# Fitting a nanobody to the helices of a Bacillales protein

A tryptophan near the end of the target's chain offered a broad ring for a binder to lean on. It belonged to a mostly helical site, mixing hydrophobic side chains with glutamates, on a cytoplasmic protein from Bacillales, possibly represented by one domain. Every structure and binding effect described here was predicted by computer, not measured.

Target sequence: MKKFIELIIGDLESKKEYKAFMKKVNSLPKDYAFVFKKIQKYMWNFGYGFGEEILTLYELFEASAAEGKHVLDVTGEDVAAFADELMALSKLDGESECIVEQQVKIWTNKQ

Starting nanobody: QVQLQESGGGLVQPGSSLRLSCAASGFLFSYFPMHWVRQAPGKGPEWVSIIYGKSGNTWYATSVKGRFSISRDNPSKTLYLQMNSLRPEDSAVYYCARLWGGSARLKLIRGELNYRGQGTQVTVSS

Folding the sequences together gives this model.
Amino acid sequence: MKKFIELIIGDLESKKEYKAFMKKVNSLPKDYAFVFKKIQKYMWNFGYGFGEEILTLYELFEASAAEGKHVLDVTGEDVAAFADELMALSKLDGESECIVEQQVKIWTNKQ
Amino acid sequence: QVQLQESGGGLVQPGSSLRLSCAASGFLFSYFPMHWVRQAPGKGPEWVSIIYGKSGNTWYATSVKGRFSISRDNPSKTLYLQMNSLRPEDSAVYYCARLWGGSARLKLIRGELNYRGQGTQVTVSS
Repeated sequence: MKKFIELIIGDLESKKEYKAFMKKVNSLPKDYAFVFKKIQKYMWNFGYGFGEEILTLYELFEASAAEGKHVLDVTGEDVAAFADELMALSKLDGESECIVEQQVKIWTNKQ
Repeated sequence: QVQLQESGGGLVQPGSSLRLSCAASGFLFSYFPMHWVRQAPGKGPEWVSIIYGKSGNTWYATSVKGRFSISRDNPSKTLYLQMNSLRPEDSAVYYCARLWGGSARLKLIRGELNYRGQGTQVTVSS
């Protein structure tokens, strides 16, 4: 009963977050918004909806658009291969410690 | 934008406990794995722990396993590190971090996707 109410409220918050997020996507330059939605649709076929991967994609596109880059310079011409790399993030179960240690070393060396 | 702020560090004796906090803002916190990383003077950074977003699954560096506990409160956008049985070798600046775990190619295309706070000093000394 109490957990059911919390789940409903949590679901409502996620829908509000998604609607607000999609307004931000639609505010991207037209070429970025178009490619974003193609990647999003592609990823839905594999069960990847609203989560870290899509949020990271938006952050990448927002920053790249602000730098004046063309969207295909960001994704490469094989947009599906780019989307596959985004989905690979969620497949790091059990290997997190090794990959994270590599990321920490790269992060500090690039200071 | 993404902001992370650590607190709760201090000077304690060996065997003591401390609880670190990290306030997050500027992103949808519950969707991202969060990390603790520490750096002692004159040493490279050392990864400490990860907690995944909604699943809450956790992993620890061998050096802290059994003594440290990572947790998060998604509604308040807060990350925690409970540190028990502290040792002098745990002395470091502790950073709350959001780290990108994806391919190096994405990092090269976009640049840096990793974020950390200013850190909080933990000193374990007699």

Residues are numbered sequentially along each chain, without an antibody scheme. Each round mutated the best design so far and was compared with it.

## The long CDR3 loop

In round 1, lysine 107 to leucine, arginine 110 to serine and asparagine 114 to aspartate were expected to weaken binding greatly. The binder's Lys107 had hydrogen-bonded to target Gln103, its Arg110 had formed a salt bridge with Glu67, and its Asn114 had rested against Trp107. The variant had no reliable pose, and no single mutation could be blamed.

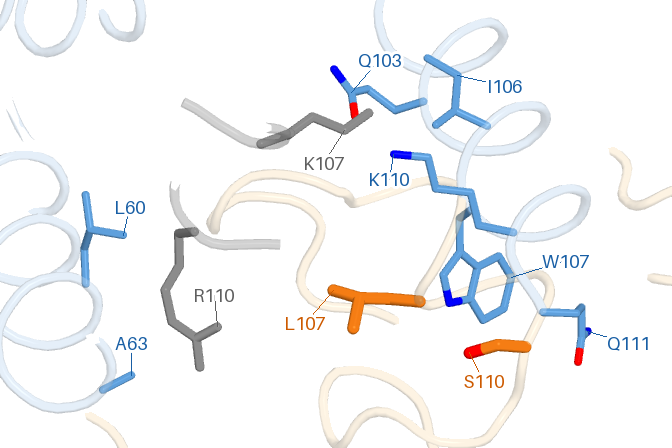
Arginine 110 to serine and lysine 107 to leucine, overlaid on the earlier pose, with old side chains gray, new ones orange and target residues, including Leu60 and Gln103, blue. Here and below, any dashes link polar atoms that lie close in one sampled model; the text counts only contacts that most of the models share.

With glycine 101 to aspartate, serine 103 to isoleucine and leucine 108 to lysine introduced in round 2, predicted binding fell steeply. The original residues had at most grazed the target, so lost contacts did not explain this. One possibility was that aspartate sat poorly near the target's hydrophobic Leu89, Leu92 and Ile99.

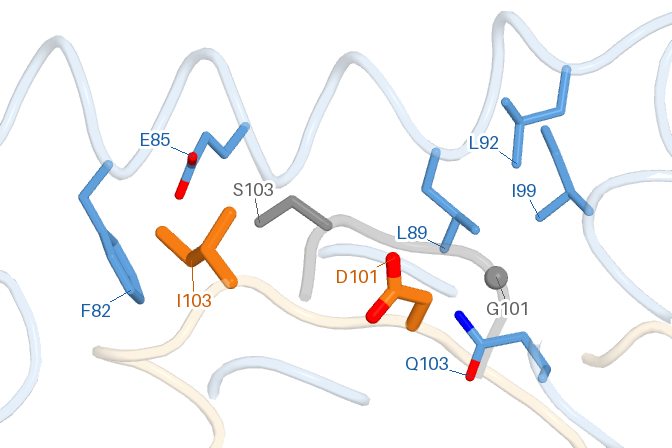
Glycine 101 to aspartate and serine 103 to isoleucine, overlaid on the earlier pose near target Glu85, Leu89 and Ile99.

## CDR1 and its neighboring loops

Following phenylalanine 32 to asparagine and proline 33 to asparagine in round 3, the target was predicted to be bound far worse. Both CDR1 residues had lain against target Glu52, and the phenylalanine also against Leu55. Small polar amides probably replaced those rings poorly.

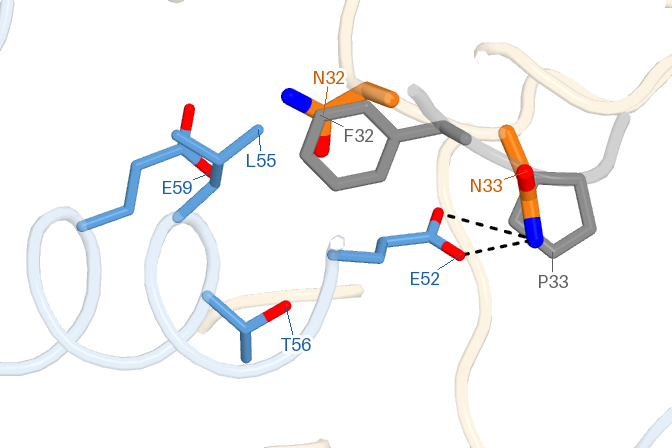
Phenylalanine 32 and proline 33, each to asparagine, beside target Glu52 and Leu55.

In round 4, leucine 28 to proline was expected to weaken binding severely. The leucine had packed against target Glu17 and Leu55. Proline reaches less far and constrains the backbone, either of which might explain why no dependable pose emerged.

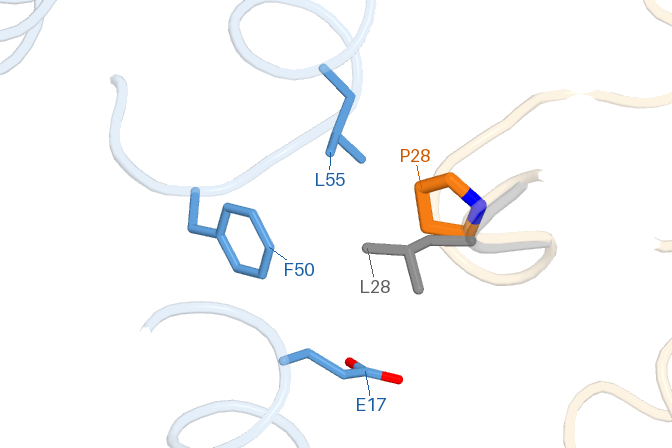
Leucine 28 to proline, overlaid on the earlier pose near target Glu17, Phe50 and Leu55.

When round 5 introduced tyrosine 31 to histidine, modelled binding weakened. The tyrosine had hydrogen-bonded to target Glu17 while covering Phe50, Gly51 and Leu55. Histidine's placement was uncertain, but it may have been too short to do both jobs.

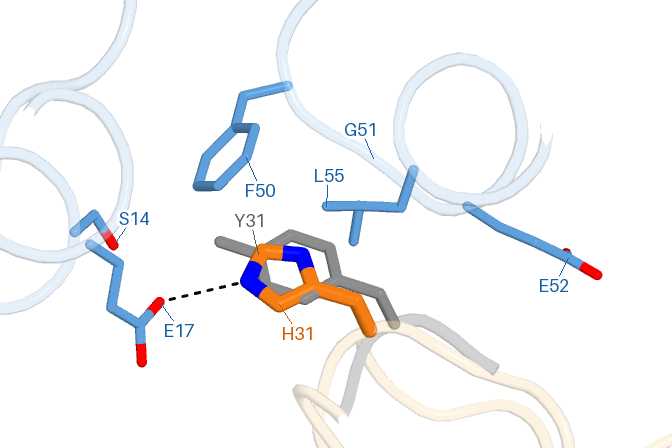
Tyrosine 31 to histidine among target Glu17, Phe50 and Leu55.

After tyrosine 52 to leucine in round 6, the target was predicted to be held far less well. This CDR2 tyrosine had only brushed target Leu92, so its contacts gave little explanation for so large a loss.

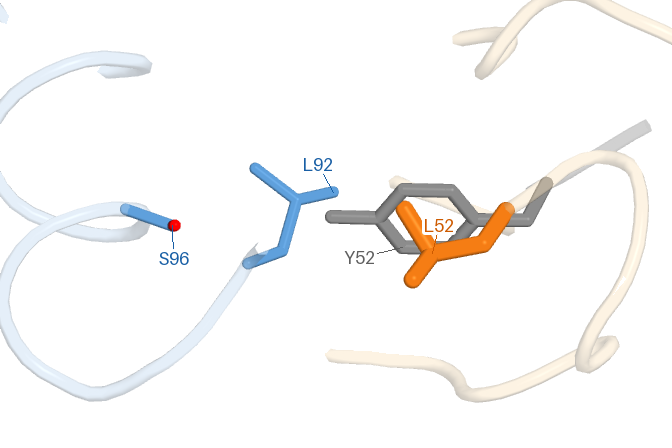
Tyrosine 52 to leucine near target Leu92 and Ser96.

In round 7, leucine 28 to histidine and arginine 105 to histidine were expected to weaken binding sharply. The pair removed both the CDR1 leucine lying on target Leu55 and the CDR3 arginine bridging to Glu85. Histidine, polar and mostly uncharged, plausibly suited neither role.

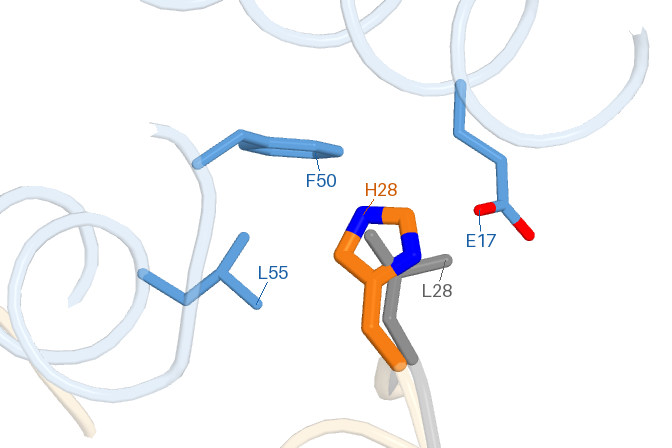
Leucine 28 to histidine, overlaid on the earlier pose near target Glu17, Phe50 and Leu55.

Once round 8 introduced isoleucine 50 to threonine, tyrosine 52 to leucine and leucine 113 to serine, computed binding dropped heavily. None of the three had made much contact. The mutation at position 52 had already been costly alone, so this said little about the others.

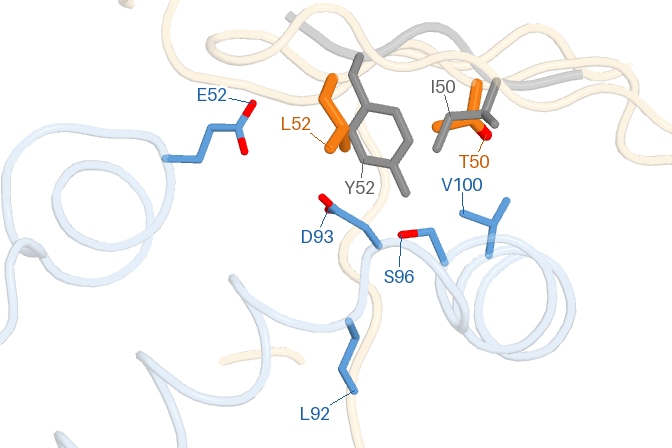
Tyrosine 52 to leucine and isoleucine 50 to threonine near target Leu92, Ser96 and Val100.

Following proline 33 to histidine in round 9, the target was predicted to be bound about as well as before. Histidine kept the packing against target Glu52 and added a hydrogen bond to it, while binder Tyr52 gained one to the backbone of Leu92. New hydrogen bonds often merely replace bonds to water, which may have happened here. The mutation was not kept.

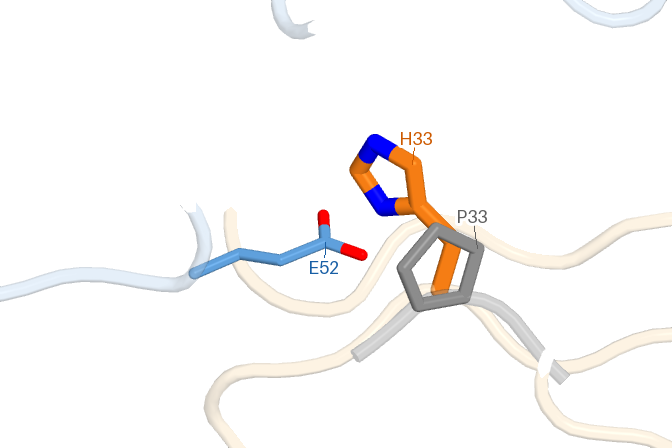
Proline 33 to histidine beside target Glu52.

## Around the target's Leu89 and Gln103

In round 10, histidine 35 to tryptophan and glycine 102 to tryptophan were expected to weaken binding greatly. The histidine had contacted target Val100, and the glycine had skimmed Leu89 and Gln103. No convincing pose remained, perhaps because there was no room for two bulky rings.

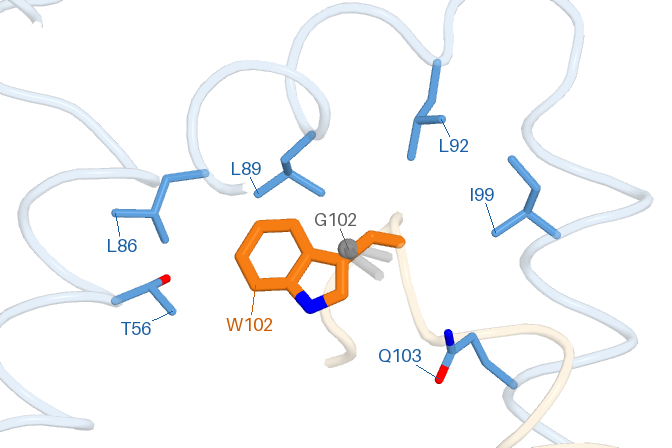
Glycine 102 to tryptophan, overlaid on the earlier pose among target Leu89, Ile99 and Gln103.

With tryptophan 59 to methionine and glycine 102 to histidine in round 11, predicted binding stayed about the same. Position 59 in CDR2 remained in light contact with target Gly94, while the histidine settled against Gln103. Position 102 could evidently hold a side chain, but neither mutation was retained.

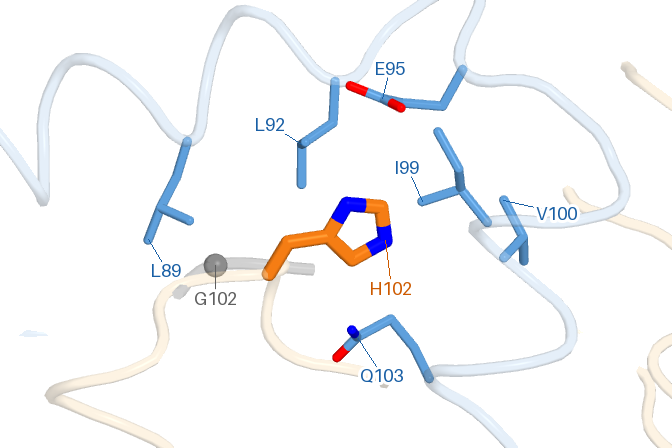
Glycine 102 to histidine among target Leu89, Ile99 and Gln103.

After tryptophan 100 to valine and leucine 108 to phenylalanine in round 12, the target was predicted to be bound better. The tryptophan had touched target Thr56 and Leu86, whereas valine met Thr56 and Leu89. Position 108 made no lasting contact either way. The pose shifted, bringing binder Leu99 onto target Trp107 and drawing binder His35 off target Val100. The smaller valine may have let CDR3 reseat, though neither mutation was tested alone. Both were carried forward.

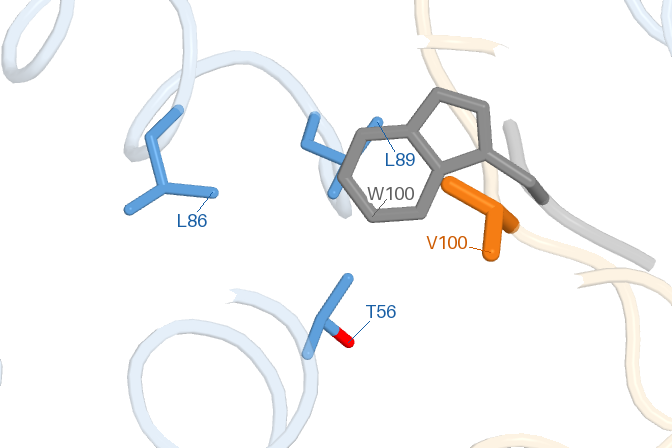
Tryptophan 100 to valine beside target Thr56, Leu86 and Leu89.

## The flanks of CDR3

In round 13, asparagine 114 to aspartate was expected to weaken binding drastically. Asparagine had rested on target Trp107, and aspartate has almost the same shape, so the new negative charge was the likely problem. It may also have contributed in round 1.

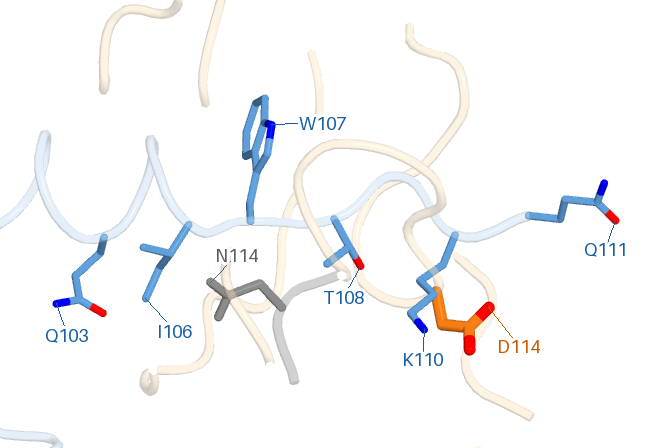
Asparagine 114 to aspartate, overlaid on the earlier pose near target Ile106, Trp107 and Lys110.

When round 14 introduced isoleucine 109 to leucine, modelled binding hardly changed. The isoleucine had no steady partner in this pose. Leucine reached target Leu89, but binder Leu113 lost contact with target Leu60, suggesting a trade. Isoleucine stayed.

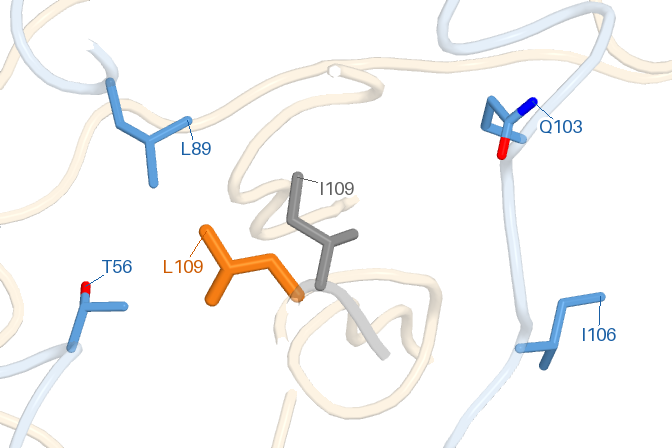
Isoleucine 109 to leucine near target Thr56, Leu89 and Gln103.

Following arginine 98 to tyrosine in round 15, the target was predicted to be bound far worse than by the best design so far. Arginine had formed a salt bridge with target Glu59. Neutral tyrosine could not supply that pairing, a likely reason the variant found no settled pose.

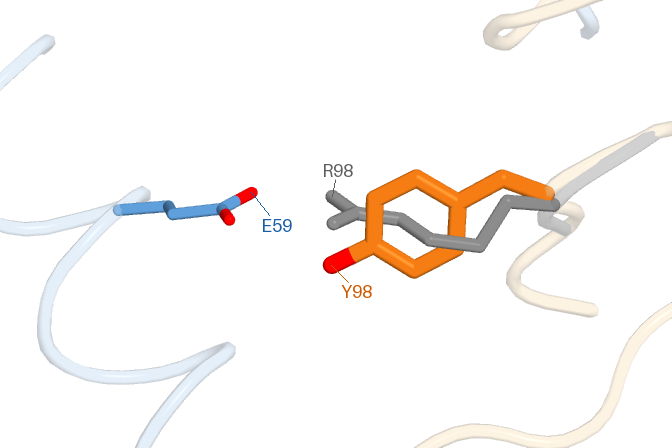
Arginine 98 to tyrosine, overlaid on the earlier pose beside target Glu59.

## The edges of the site

In round 16, tyrosine 52 to lysine was expected to improve binding. By now the tyrosine hydrogen-bonded to the backbone of target Leu92, and lysine preserved that bond. The leucine of round 6 could not donate one, suggesting that this position favored a long donor. The contacts did not show why lysine surpassed tyrosine. It was carried forward.

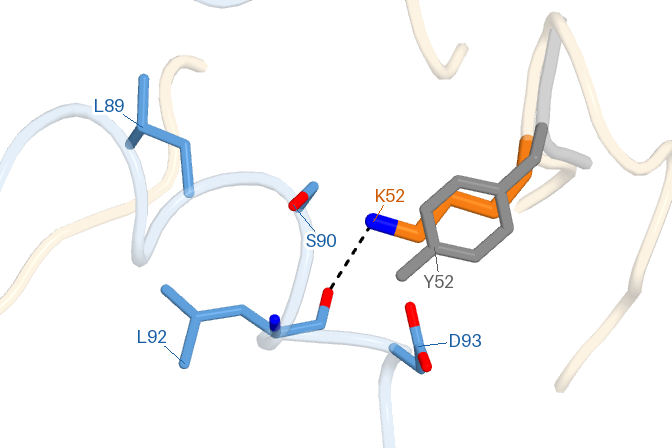
Tyrosine 52 to lysine near target Leu92 and Asp93.

With alanine 104 to leucine, arginine 110 to serine and glutamate 112 to glycine in round 17, predicted binding improved. Binder Arg110 had come to lie near target Lys69, and binder Glu112 near target Glu67. The neutral replacements removed both like-charge pairings, a plausible source of the gain, although the mutations were not separated. The new leucine only grazed target Gln102, while binder Ile109 gained contact with Phe82. All three were kept.

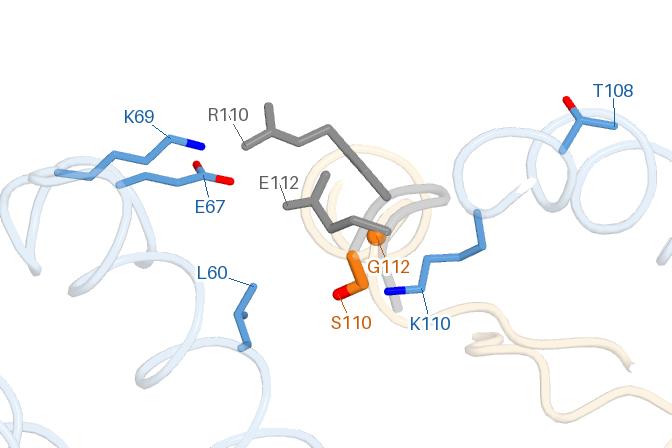
Arginine 110 to serine and glutamate 112 to glycine near target Glu67, Lys69 and Lys110.

After tyrosine 31 to phenylalanine in round 18, the target was predicted to be bound much more weakly. Only a hydroxyl was removed from the ring covering target Phe50, Gly51 and Leu55. That group apparently mattered, but its early hydrogen bond to Glu17 was absent from the best design so far, leaving the reason unclear.

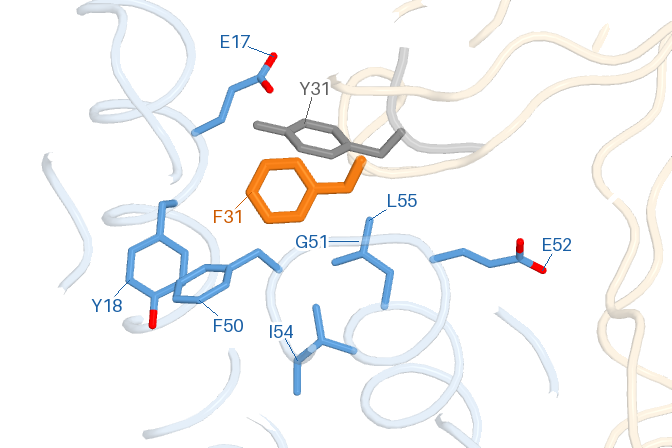
Tyrosine 31 to phenylalanine among target Glu17, Phe50 and Leu55.

In round 19, tyrosine 31 to arginine, serine 110 to phenylalanine and glycine 112 to tryptophan were expected to weaken binding greatly. Arginine formed a salt bridge with target Glu17, phenylalanine entered the patch around Phe82 and Leu86, and tryptophan met Leu60 and Ala63. Meanwhile the binder's Val100, Ile109 and Leu113 lost their packing against Thr56, Phe82 and Leu60, respectively. The new rings may have displaced better-fitting residues, or losing the tyrosine may have been enough.

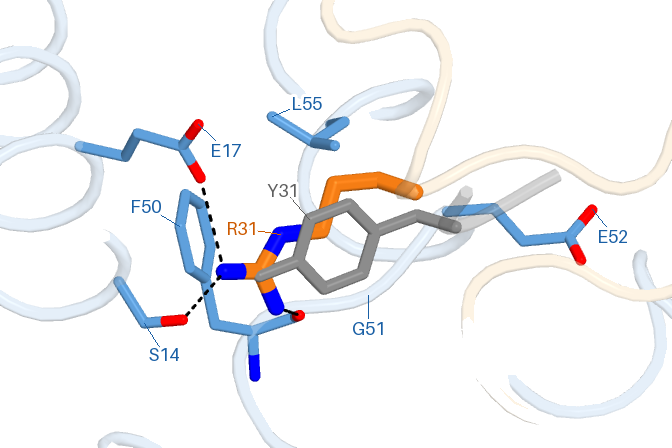
Tyrosine 31 to arginine among target Ser14, Glu17, Phe50 and Leu55.

## The whole interface

The best design was that of round 17, carrying Lys52, Val100, Leu104, Phe108, Ser110 and Gly112. Its predicted binding ranked far above that of the start, and its interface was modelled with moderate confidence.

Final nanobody: QVQLQESGGGLVQPGSSLRLSCAASGFLFSYFPMHWVRQAPGKGPEWVSIIKGKSGNTWYATSVKGRFSISRDNPSKTLYLQMNSLRPEDSAVYYCARLVGGSLRLKFISGGLNYRGQGTQVTVSS

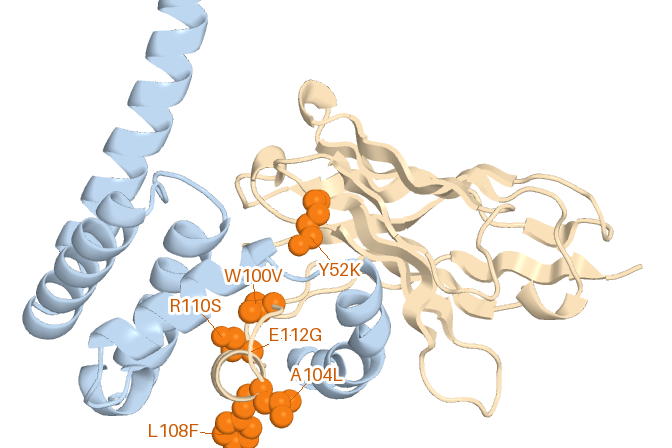
The final complex, with the target pale blue, the binder pale orange and side chains that differ from the start as orange spheres.

The predictions favored a CDR1 that covered target Leu55 with Leu28, Tyr31 and Phe32, and a long hydrogen-bond donor at binder position 52. In CDR3, they favored arginine at 98 facing target Glu59 and, less certainly, at 105 facing Glu85. Neutral Asn114 joined framework residues around target Trp107, while the binder's aliphatic Val100, Leu106, Ile109 and Leu113 covered the surface around Thr56, Leu60 and Phe82. Small, neutral residues appeared to suit positions 110 and 112.

The predictions argued against proline at binder position 28, replacing Tyr31, leucine at 52 and aspartate at 114. They also suggested avoiding like charges across the interface, and bulky additions that gained contacts by displacing existing ones.